Q: The target is the ChsH2 C-terminal OB-fold domain-containing protein from unclassified Bacillota.

Target sequence: MDKVELIHLREDVDLPYSWAAGRYGSMMLKALRDRKVILGNRCPQCNKVYVPPRVVCGPCFVPPTEMVELSPAGTLAGYSVVNYPFIDPETGLKRPVPYTYAYIKLDGCDSYLSHLVDETDPNRLYPGVPVEAVFRPDGERVGRLQDILHFRVVD

Starting minibinder: GRYRIYVYEEDGKPVVILERDEEEEETEEDRQNAIMMLEMNRRMFPGEPELQQQLLQLLQQLQ

Here is the predicted structure of the unmutated complex.
């Protein structure tokens, strides 16, 4: 279950679950809304940095307790250019095509953030191409991952 | 050369296409990136059994 996918889980988790399992997730979403910052966390044992923040470092089995402000810049890791209008689970409506969904490695991060990329020419998309987050304007962010509109190719 | 991946509509159904310029040498990095992209596509479209079968067939061809 994930995200764009993760998206679905964020909304459903707000109720009884959010304060316990969503502490770090809430911190990330508040940082996006209030400060236009992507927040991750670092494991004190292996120093891996995760985005979205995790409750437990898988390899070390301890909480990654250090919150880290991440650069909005990163590189593309993988992608799919989609020309089939699948149903957007957030809206229940057909998603407009074409769109690119990708895994992004933010600078300084050891995990991937999945999100939309505004480039749809597959000849311009390759692992390692520089990308940068484009945020909703001040006053329009609501505390969701969609407060990042998409990543743009900076090259 | 590197792989490109698309999802298109044919006859009302989604179809995945994985392609590479065959005139360029395929590297192990190219194969691993294609595998990652195919796995990403499997997670993107879980309720599409015909697309899932296509994605699994492509994964088998690369492995």
């Amino acid at each position: 279950m994930d995200k764009v996918e993760l998206i679905h889980l964020r909304e459903d988790v707000d109720l009884p679950y959010s304060w316990a399992a969503g502490r770090y997730g809430s911190m990330m979403l508040k940082a996006l809304r209030d400060r236009k910052v992507i927040l991750g966390n670092r494991c004190p044992q292996c120093n891996k940095v995760y985005v979205p923040p995790r409750v437990v470092c898988g390899p070390c089995f301890v909480p990654p307790t250090e919150m880290v402000e991440l650069s909005p810049a990163g590189t593309l890791a993988g992608y799919s250019v989609v020309n089939y209008p699948f149903i957007d689970p957030e809206t229940g409506l057909k998603r407009p095509v074409p769109y690119t969904y990708a895994y992004i490695k933010l600078d300084g991060c050891d995990s991937y953030l999945s999100h939309l990329v505004d480039e749809t020419d597959p000849n311009r998309l390759y692992p390692g191409v520089p990308v940068e987050a484009v945020f909703r304007p001040d006053g329009e962010r609501v505390g969701r991952l969609q407060d990042i509109l998409h990543f743009r190719v900076v090259d | 050369g590197r792989y490109r991946i698309y999802v298109y509509e044919e006859d009302g159904k989604p179809v995945v296409i994985l392609e590479r310029d065959e005139e360029e040498e395929e590297t192990e990095e190219d194969r691993q990136n294609a595998i990652m992209m195919l796995e990403m596509n499997r997670r993107m479209f879980p309720g599409e059994p015909e697309l899932q079968q296509q994605l699994l067939q492509l994964l088998q061809q690369l492995q």

A: Every structure and change in binding here is predicted, not measured.

Q: Does V7K+P14F+L51I compromise recognition of the target?

A: Yes, severely: no reliable complex is predicted. Binder V7, in strand 1, forms backbone hydrogen bonds with target V81 and N83 and rests against V82 and F86. P14, in strand 2, touches target Y84 and F86, while L51 in helix 2 only grazes F86. Lysine's charge and phenylalanine's bulk may suit this hydrophobic patch poorly. The starting design remains the template, the best so far.

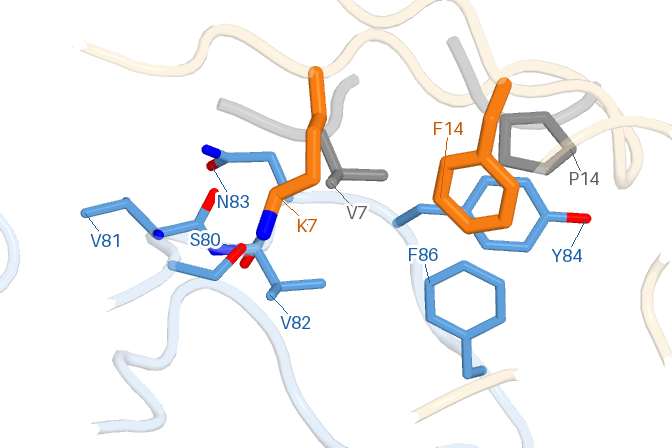
V7K and P14F overlaid on the template's pose near target V82, Y84 and F86, with old side chains gray, new ones orange and target residues blue. These views use one predicted model apiece and draw its polar contacts as dashes; only those that persist from model to model count as bonds in the text.

Q: How would you characterise the impact of I5S+V7I+K13Q on the bound state?

A: It is predicted to be stabilised, and this becomes the template. In strand 1, I5 lies against target Y79 and S80, whereas S5 hydrogen-bonds to S80 and pairs its backbone with V81. A small hydroxyl plausibly lets the strands approach more closely. I7 keeps valine's contacts, and strand 2's Q13, like the lysine, only skims target Y84.

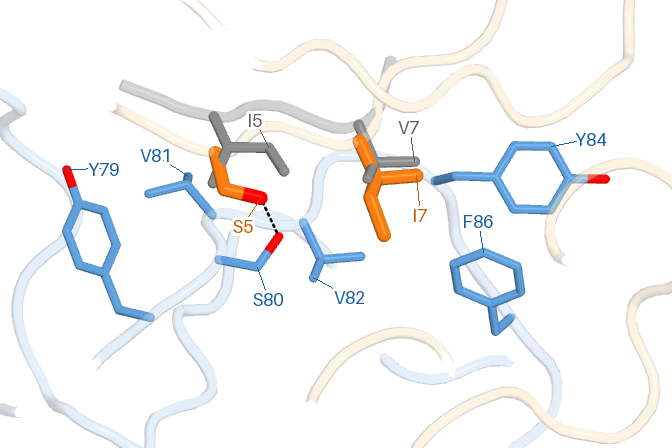
V7I and I5S beside target Y79, S80, V81, V82 and F86.

Q: Give a verdict on G1Y+R43Q: tighter, looser, or same predicted binding?

A: Looser, so the template stays. Neither glycine nor tyrosine at the binder's N-terminus makes lasting contact, and position 43 in helix 1 only brushes target Y103 either way. Binder R4 even gains contact with target Y79, so the contacts don't explain the decline.

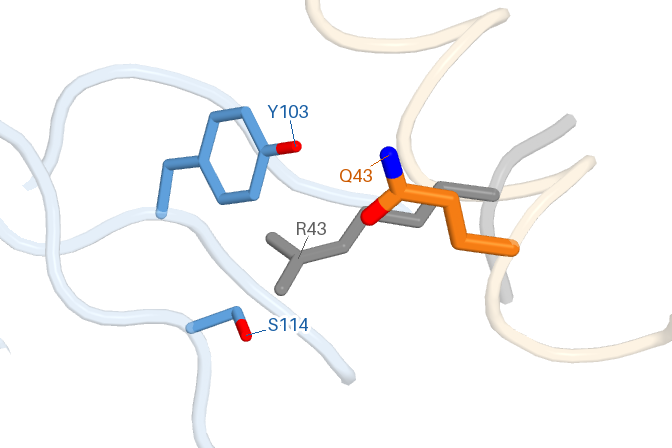
R43Q near target Y103 and S114.

Q: What would you expect if M37V+M40L were applied to the binder?

A: Expect roughly unchanged binding; the template is kept. Both sit in helix 1. V37 retains target G78 and Y79 but loses P127. L40 retains Y101, A102 and Y103 but no longer reaches G78, Y79 or S80. The shorter side chains still offer a hydrophobic face, and a new hydrogen bond from binder N33 to target A77's backbone may compensate.

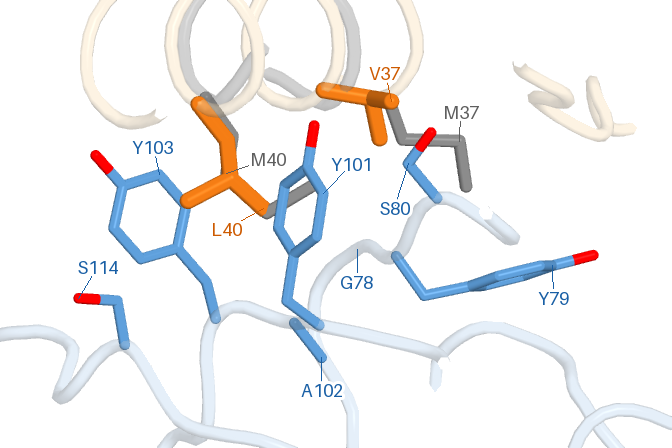
M40L and M37V against target G78 to S80 and Y101 to Y103.

Q: Does N33R+F45Y+E48A compromise recognition?

A: Yes, predicted recognition suffers, and the template stands. R33 in helix 1 keeps target P127 and bonds to A77's backbone. In the following loop, Y45 keeps target F86 and trades V82 for a hydrogen bond to Y99, while A48 largely gives up glutamate's contact with F86. Binder M37 also loses target P127. The new polar bonds apparently don't repay the lost packing.

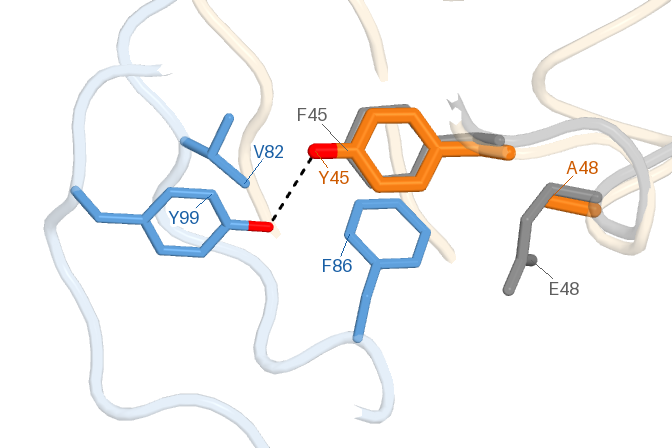
F45Y and E48A near target V82, F86 and Y99.

Q: How does Y3R+S5T+E48N affect the bound state?

A: It is strongly destabilised in the prediction, with no dependable placement, and the template holds. Y3, just before strand 1, has only glancing contact with target Y79. Threonine keeps S5's hydroxyl, but its extra methyl could crowd target S80. Asparagine is shorter than E48 and might not reach target F86. Any of these could contribute.

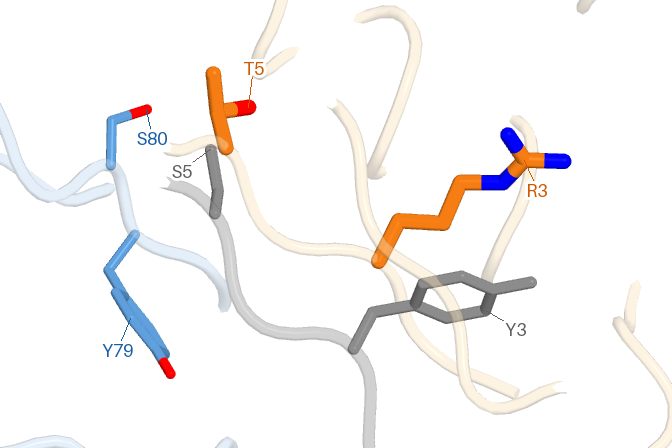
S5T and Y3R beside target Y79 and S80.

Q: Your verdict on Y6D+N41A+R43I?

A: Much looser by prediction, with no credible complex, so none is kept. Y6 in strand 1 covers target V81, a poor partner for charged aspartate. In helix 1, alanine cannot make N41's hydrogen bond to target S80, while R43 has little contact to lose. The first two are the likelier causes.

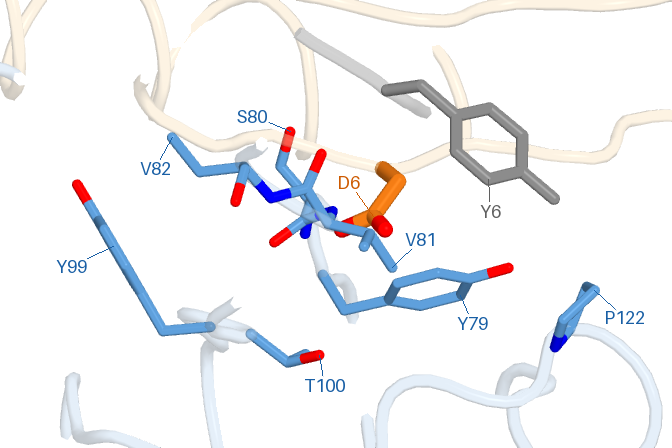
Y6D overlaid on the template's pose near target V81 and P122.

Q: What would you expect from I7Q+E9Y+P14F?

A: Expect far weaker binding, with no trustworthy pose; the template stays. Glutamine puts a polar amide where I7 meets target V82 and F86. Strand 1's E9 and strand 2's P14 both touch target Y84, and aromatic rings at both positions may overfill that space.

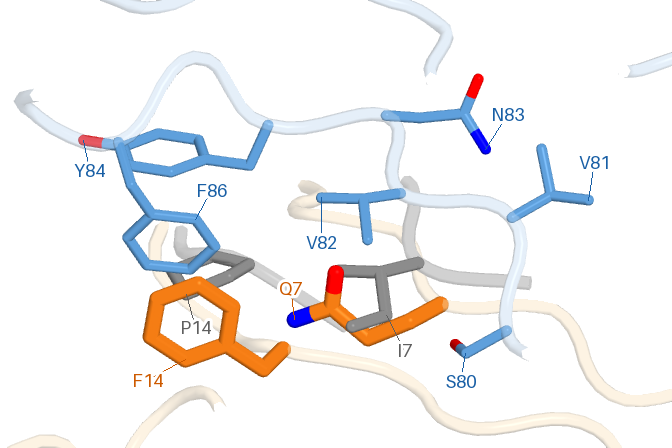
I7Q and P14F near target V82, Y84 and F86.

Q: Does Y3Q+I7Y+E9F compromise recognition?

A: Yes, badly: the prediction cannot settle on a complex, and the template is unchanged. Y3 is peripheral, so suspicion falls on the rings replacing I7, by target V82 and F86, and E9, by Y84. With P14 intact this time, the result hints that added bulk on strand 1 is troublesome too.

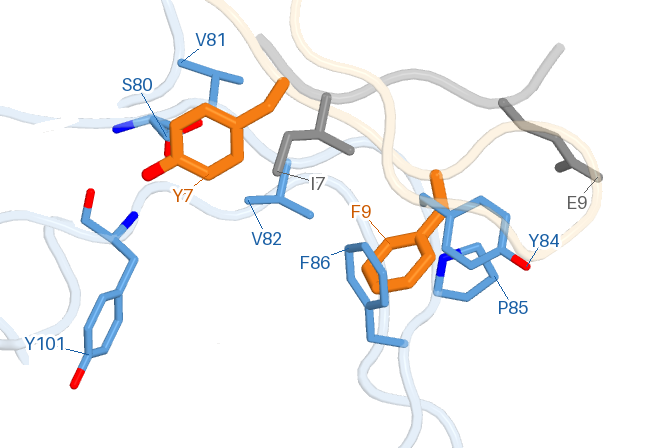
I7Y and E9F overlaid on the template's pose near target V82, Y84 and F86.

Q: How would you characterise the impact of I7V+Q13E+R43S?

A: The modelled bound state is essentially unaltered, so the template remains. V7 makes isoleucine's contacts, and E13 still only skims target Y84. S43 hydrogen-bonds to target Y103 and binder G12's backbone bonds to Y84, while binder M37 loses target P127. Valine and isoleucine, both branched and strand-friendly, seem interchangeable here, suggesting that S5 mattered more in the second step.

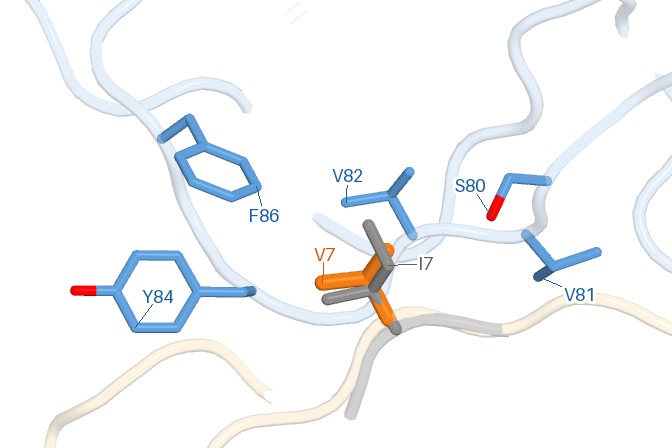
I7V beside target V81, V82 and F86.

Q: Tighter, looser, or the same with Q13P+E48M?

A: Far looser, as predicted, without a convincing pose; neither is adopted. Position 13 has tolerated lysine, glutamine and glutamate, but proline lacks a backbone NH and, next to P14, could distort the hairpin. Methionine could in principle touch target F86 as E48 does, though its effect cannot be separated.

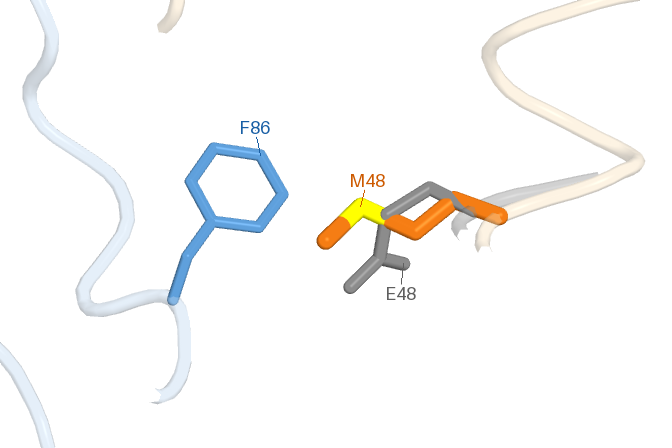
E48M overlaid on the template's pose beside target F86.

Q: What would you expect from Y6F+F45W+G47Q?

A: Expect stronger binding, probably; this is the new template. F6 keeps target V81 and adds P122, nonpolar neighbours that suit a ring without a hydroxyl. W45 meets target V82 and F86 as phenylalanine does, with a larger surface. Loop position 47 makes no lasting contact before or after. The credit cannot be divided.

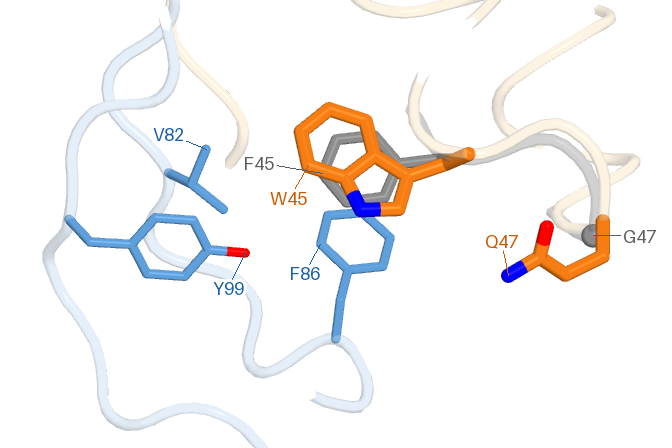
F45W and G47Q near target V82, F86 and Y99.

Q: Does I7N+P14Y+M40I compromise recognition?

A: Yes, greatly, with no reliable arrangement predicted, so the template stays. Asparagine brings polarity to target V82 and F86, and tyrosine adds bulk beside Y84. Isoleucine may cover less of target Y79, S80 and Y101 to Y103 than flexible M40 does. Leucine's earlier tolerance at 40 points more toward the other substitutions.

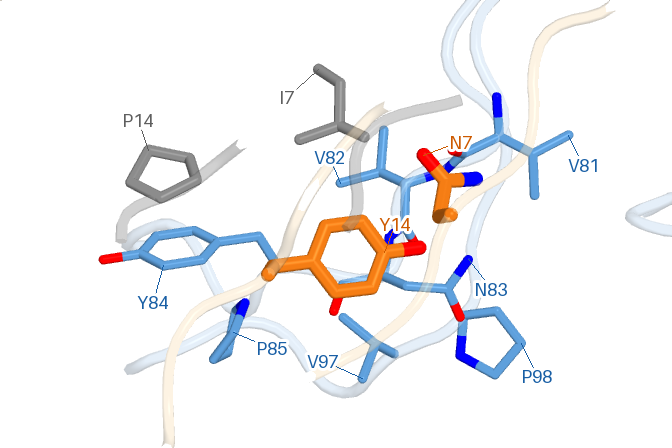
P14Y and I7N overlaid on the template's pose near target V82, N83 and Y84.

Q: What does N33I+W45F do to the bound state?

A: It is predicted to be destabilised, and the template is retained. I33 touches target A77 instead of P127, and F45 keeps F86 but loses V82. The binder shifts: its R4 and S5 engage target Y79 and its E29 bonds to Y112, but R2 leaves Y126, and R4 and F6 leave P122. Those losses may outweigh the gains.

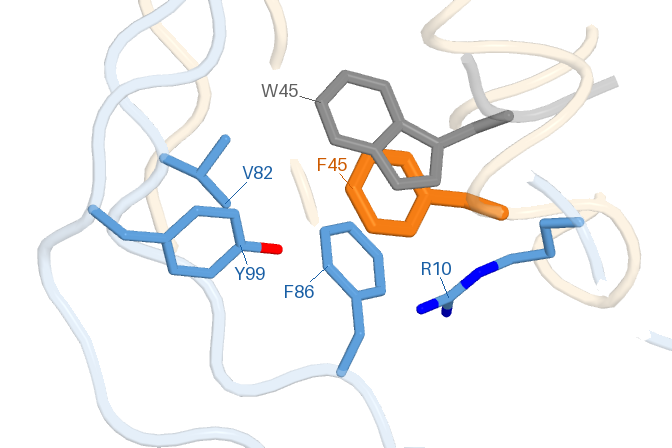
W45F near target V82, F86 and Y99.

Q: Your verdict on Y8N+W45F?

A: Much tighter in the prediction, making this the template. In strand 1, Y8 merely leans on target N83, whereas N8 hydrogen-bonds to it, a natural match between amides. Binder S5 and N33 gain bonds to the backbones of target Y79 and A77, respectively. F45 again loses target V82. Since W45F also appears in the previous, weaker variant, Y8N is the likelier source of the gain.

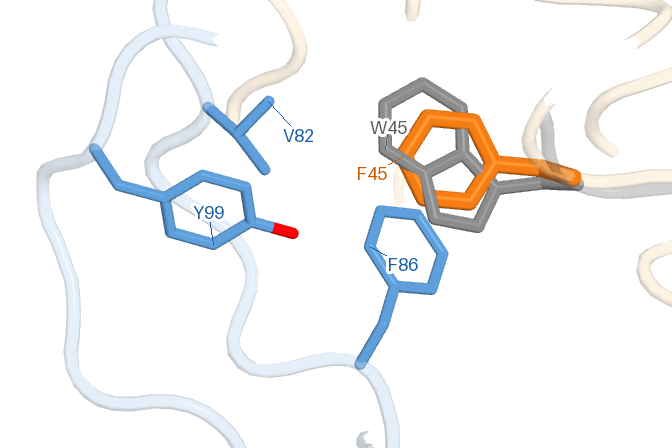
W45F beside target V82, F86 and Y99, in the variant carrying Y8N.

Q: What would you expect from R2T+P14Y?

A: Expect much weaker binding; the template holds. Near the N-terminus, T2 touches target P127 instead of arginine's partner, Y126. Y14 still contacts target Y84 and F86, but the binder moves, and S5 and N33 lose their bonds to the target backbone at Y79 and A77. The larger ring may push the binder out of position.

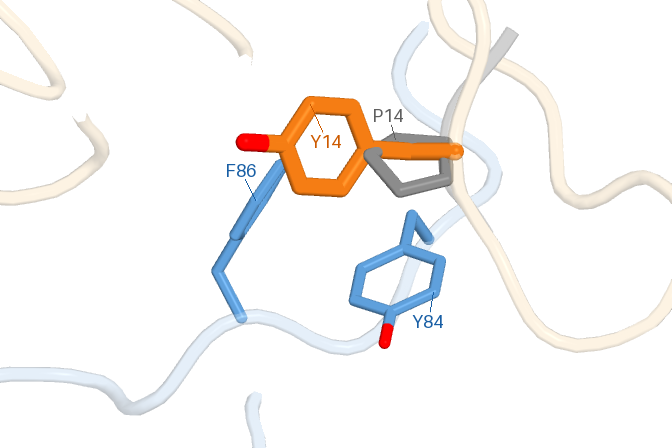
P14Y beside target Y84 and F86.

Q: Does R4N+S5G compromise recognition?

A: Yes, predicted recognition falls sharply, and neither is kept. In strand 1, N4 retains target P122 but exchanges arginine's hydrogen bond to N123 for one to Y79. G5 still pairs with target V81 but loses serine's bonds to Y79 and S80, and glycine may loosen the strand. Binder N33 also loses its bond to target A77. New bonds from binder R2 to the backbone of target P122 and L125 apparently cannot compensate.

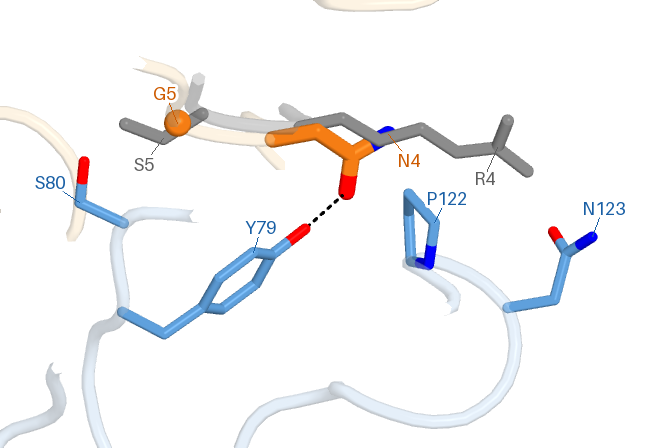
S5G and R4N near target Y79, S80, P122 and N123.

Q: Which design is best overall?

A: The template from the Y8N+W45F step, predicted to bind far better than the start. It carries I5S+Y6F+V7I+Y8N+K13Q+G47Q, with position 45 back to phenylalanine.

Final sequence: GRYRSFINEEDGQPVVILERDEEEEETEEDRQNAIMMLEMNRRMFPQEPELQQQLLQLLQQLQ

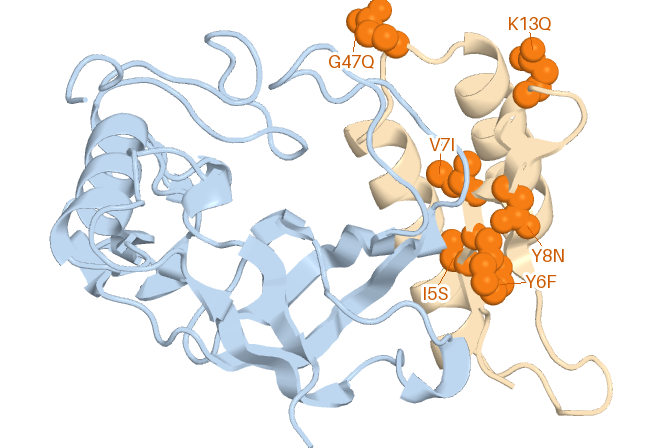
The final complex, with the target pale blue, the binder pale orange and side chains that differ from the start as orange spheres.

Q: What does this target want from a binder?

A: The predictions favor a strand paired along target V81 to N83, with side chains matched to their neighbours. That means a small hydroxyl at binder 5 for target Y79 and S80, phenylalanine at 6 for V81 and P122, valine or isoleucine at 7 by F86, and an amide at 8 for N83. Binder R2 and R4 reach target Y126, P122 and N123.

They also favor compact P14 and aromatic F45 around target F86, with E48 alongside. Helix 1 supplies hydrophobic residues at 37 and 40 for target G78, Y79 and Y101 to Y103, while its N33 and N41 hydrogen-bond to target A77 and S80.

The predictions argue against polar or bulky residues at binder 7, rings at 9 or 14, proline at 13, and replacing S5. These appear only alongside other substitutions, so each warning is an inference.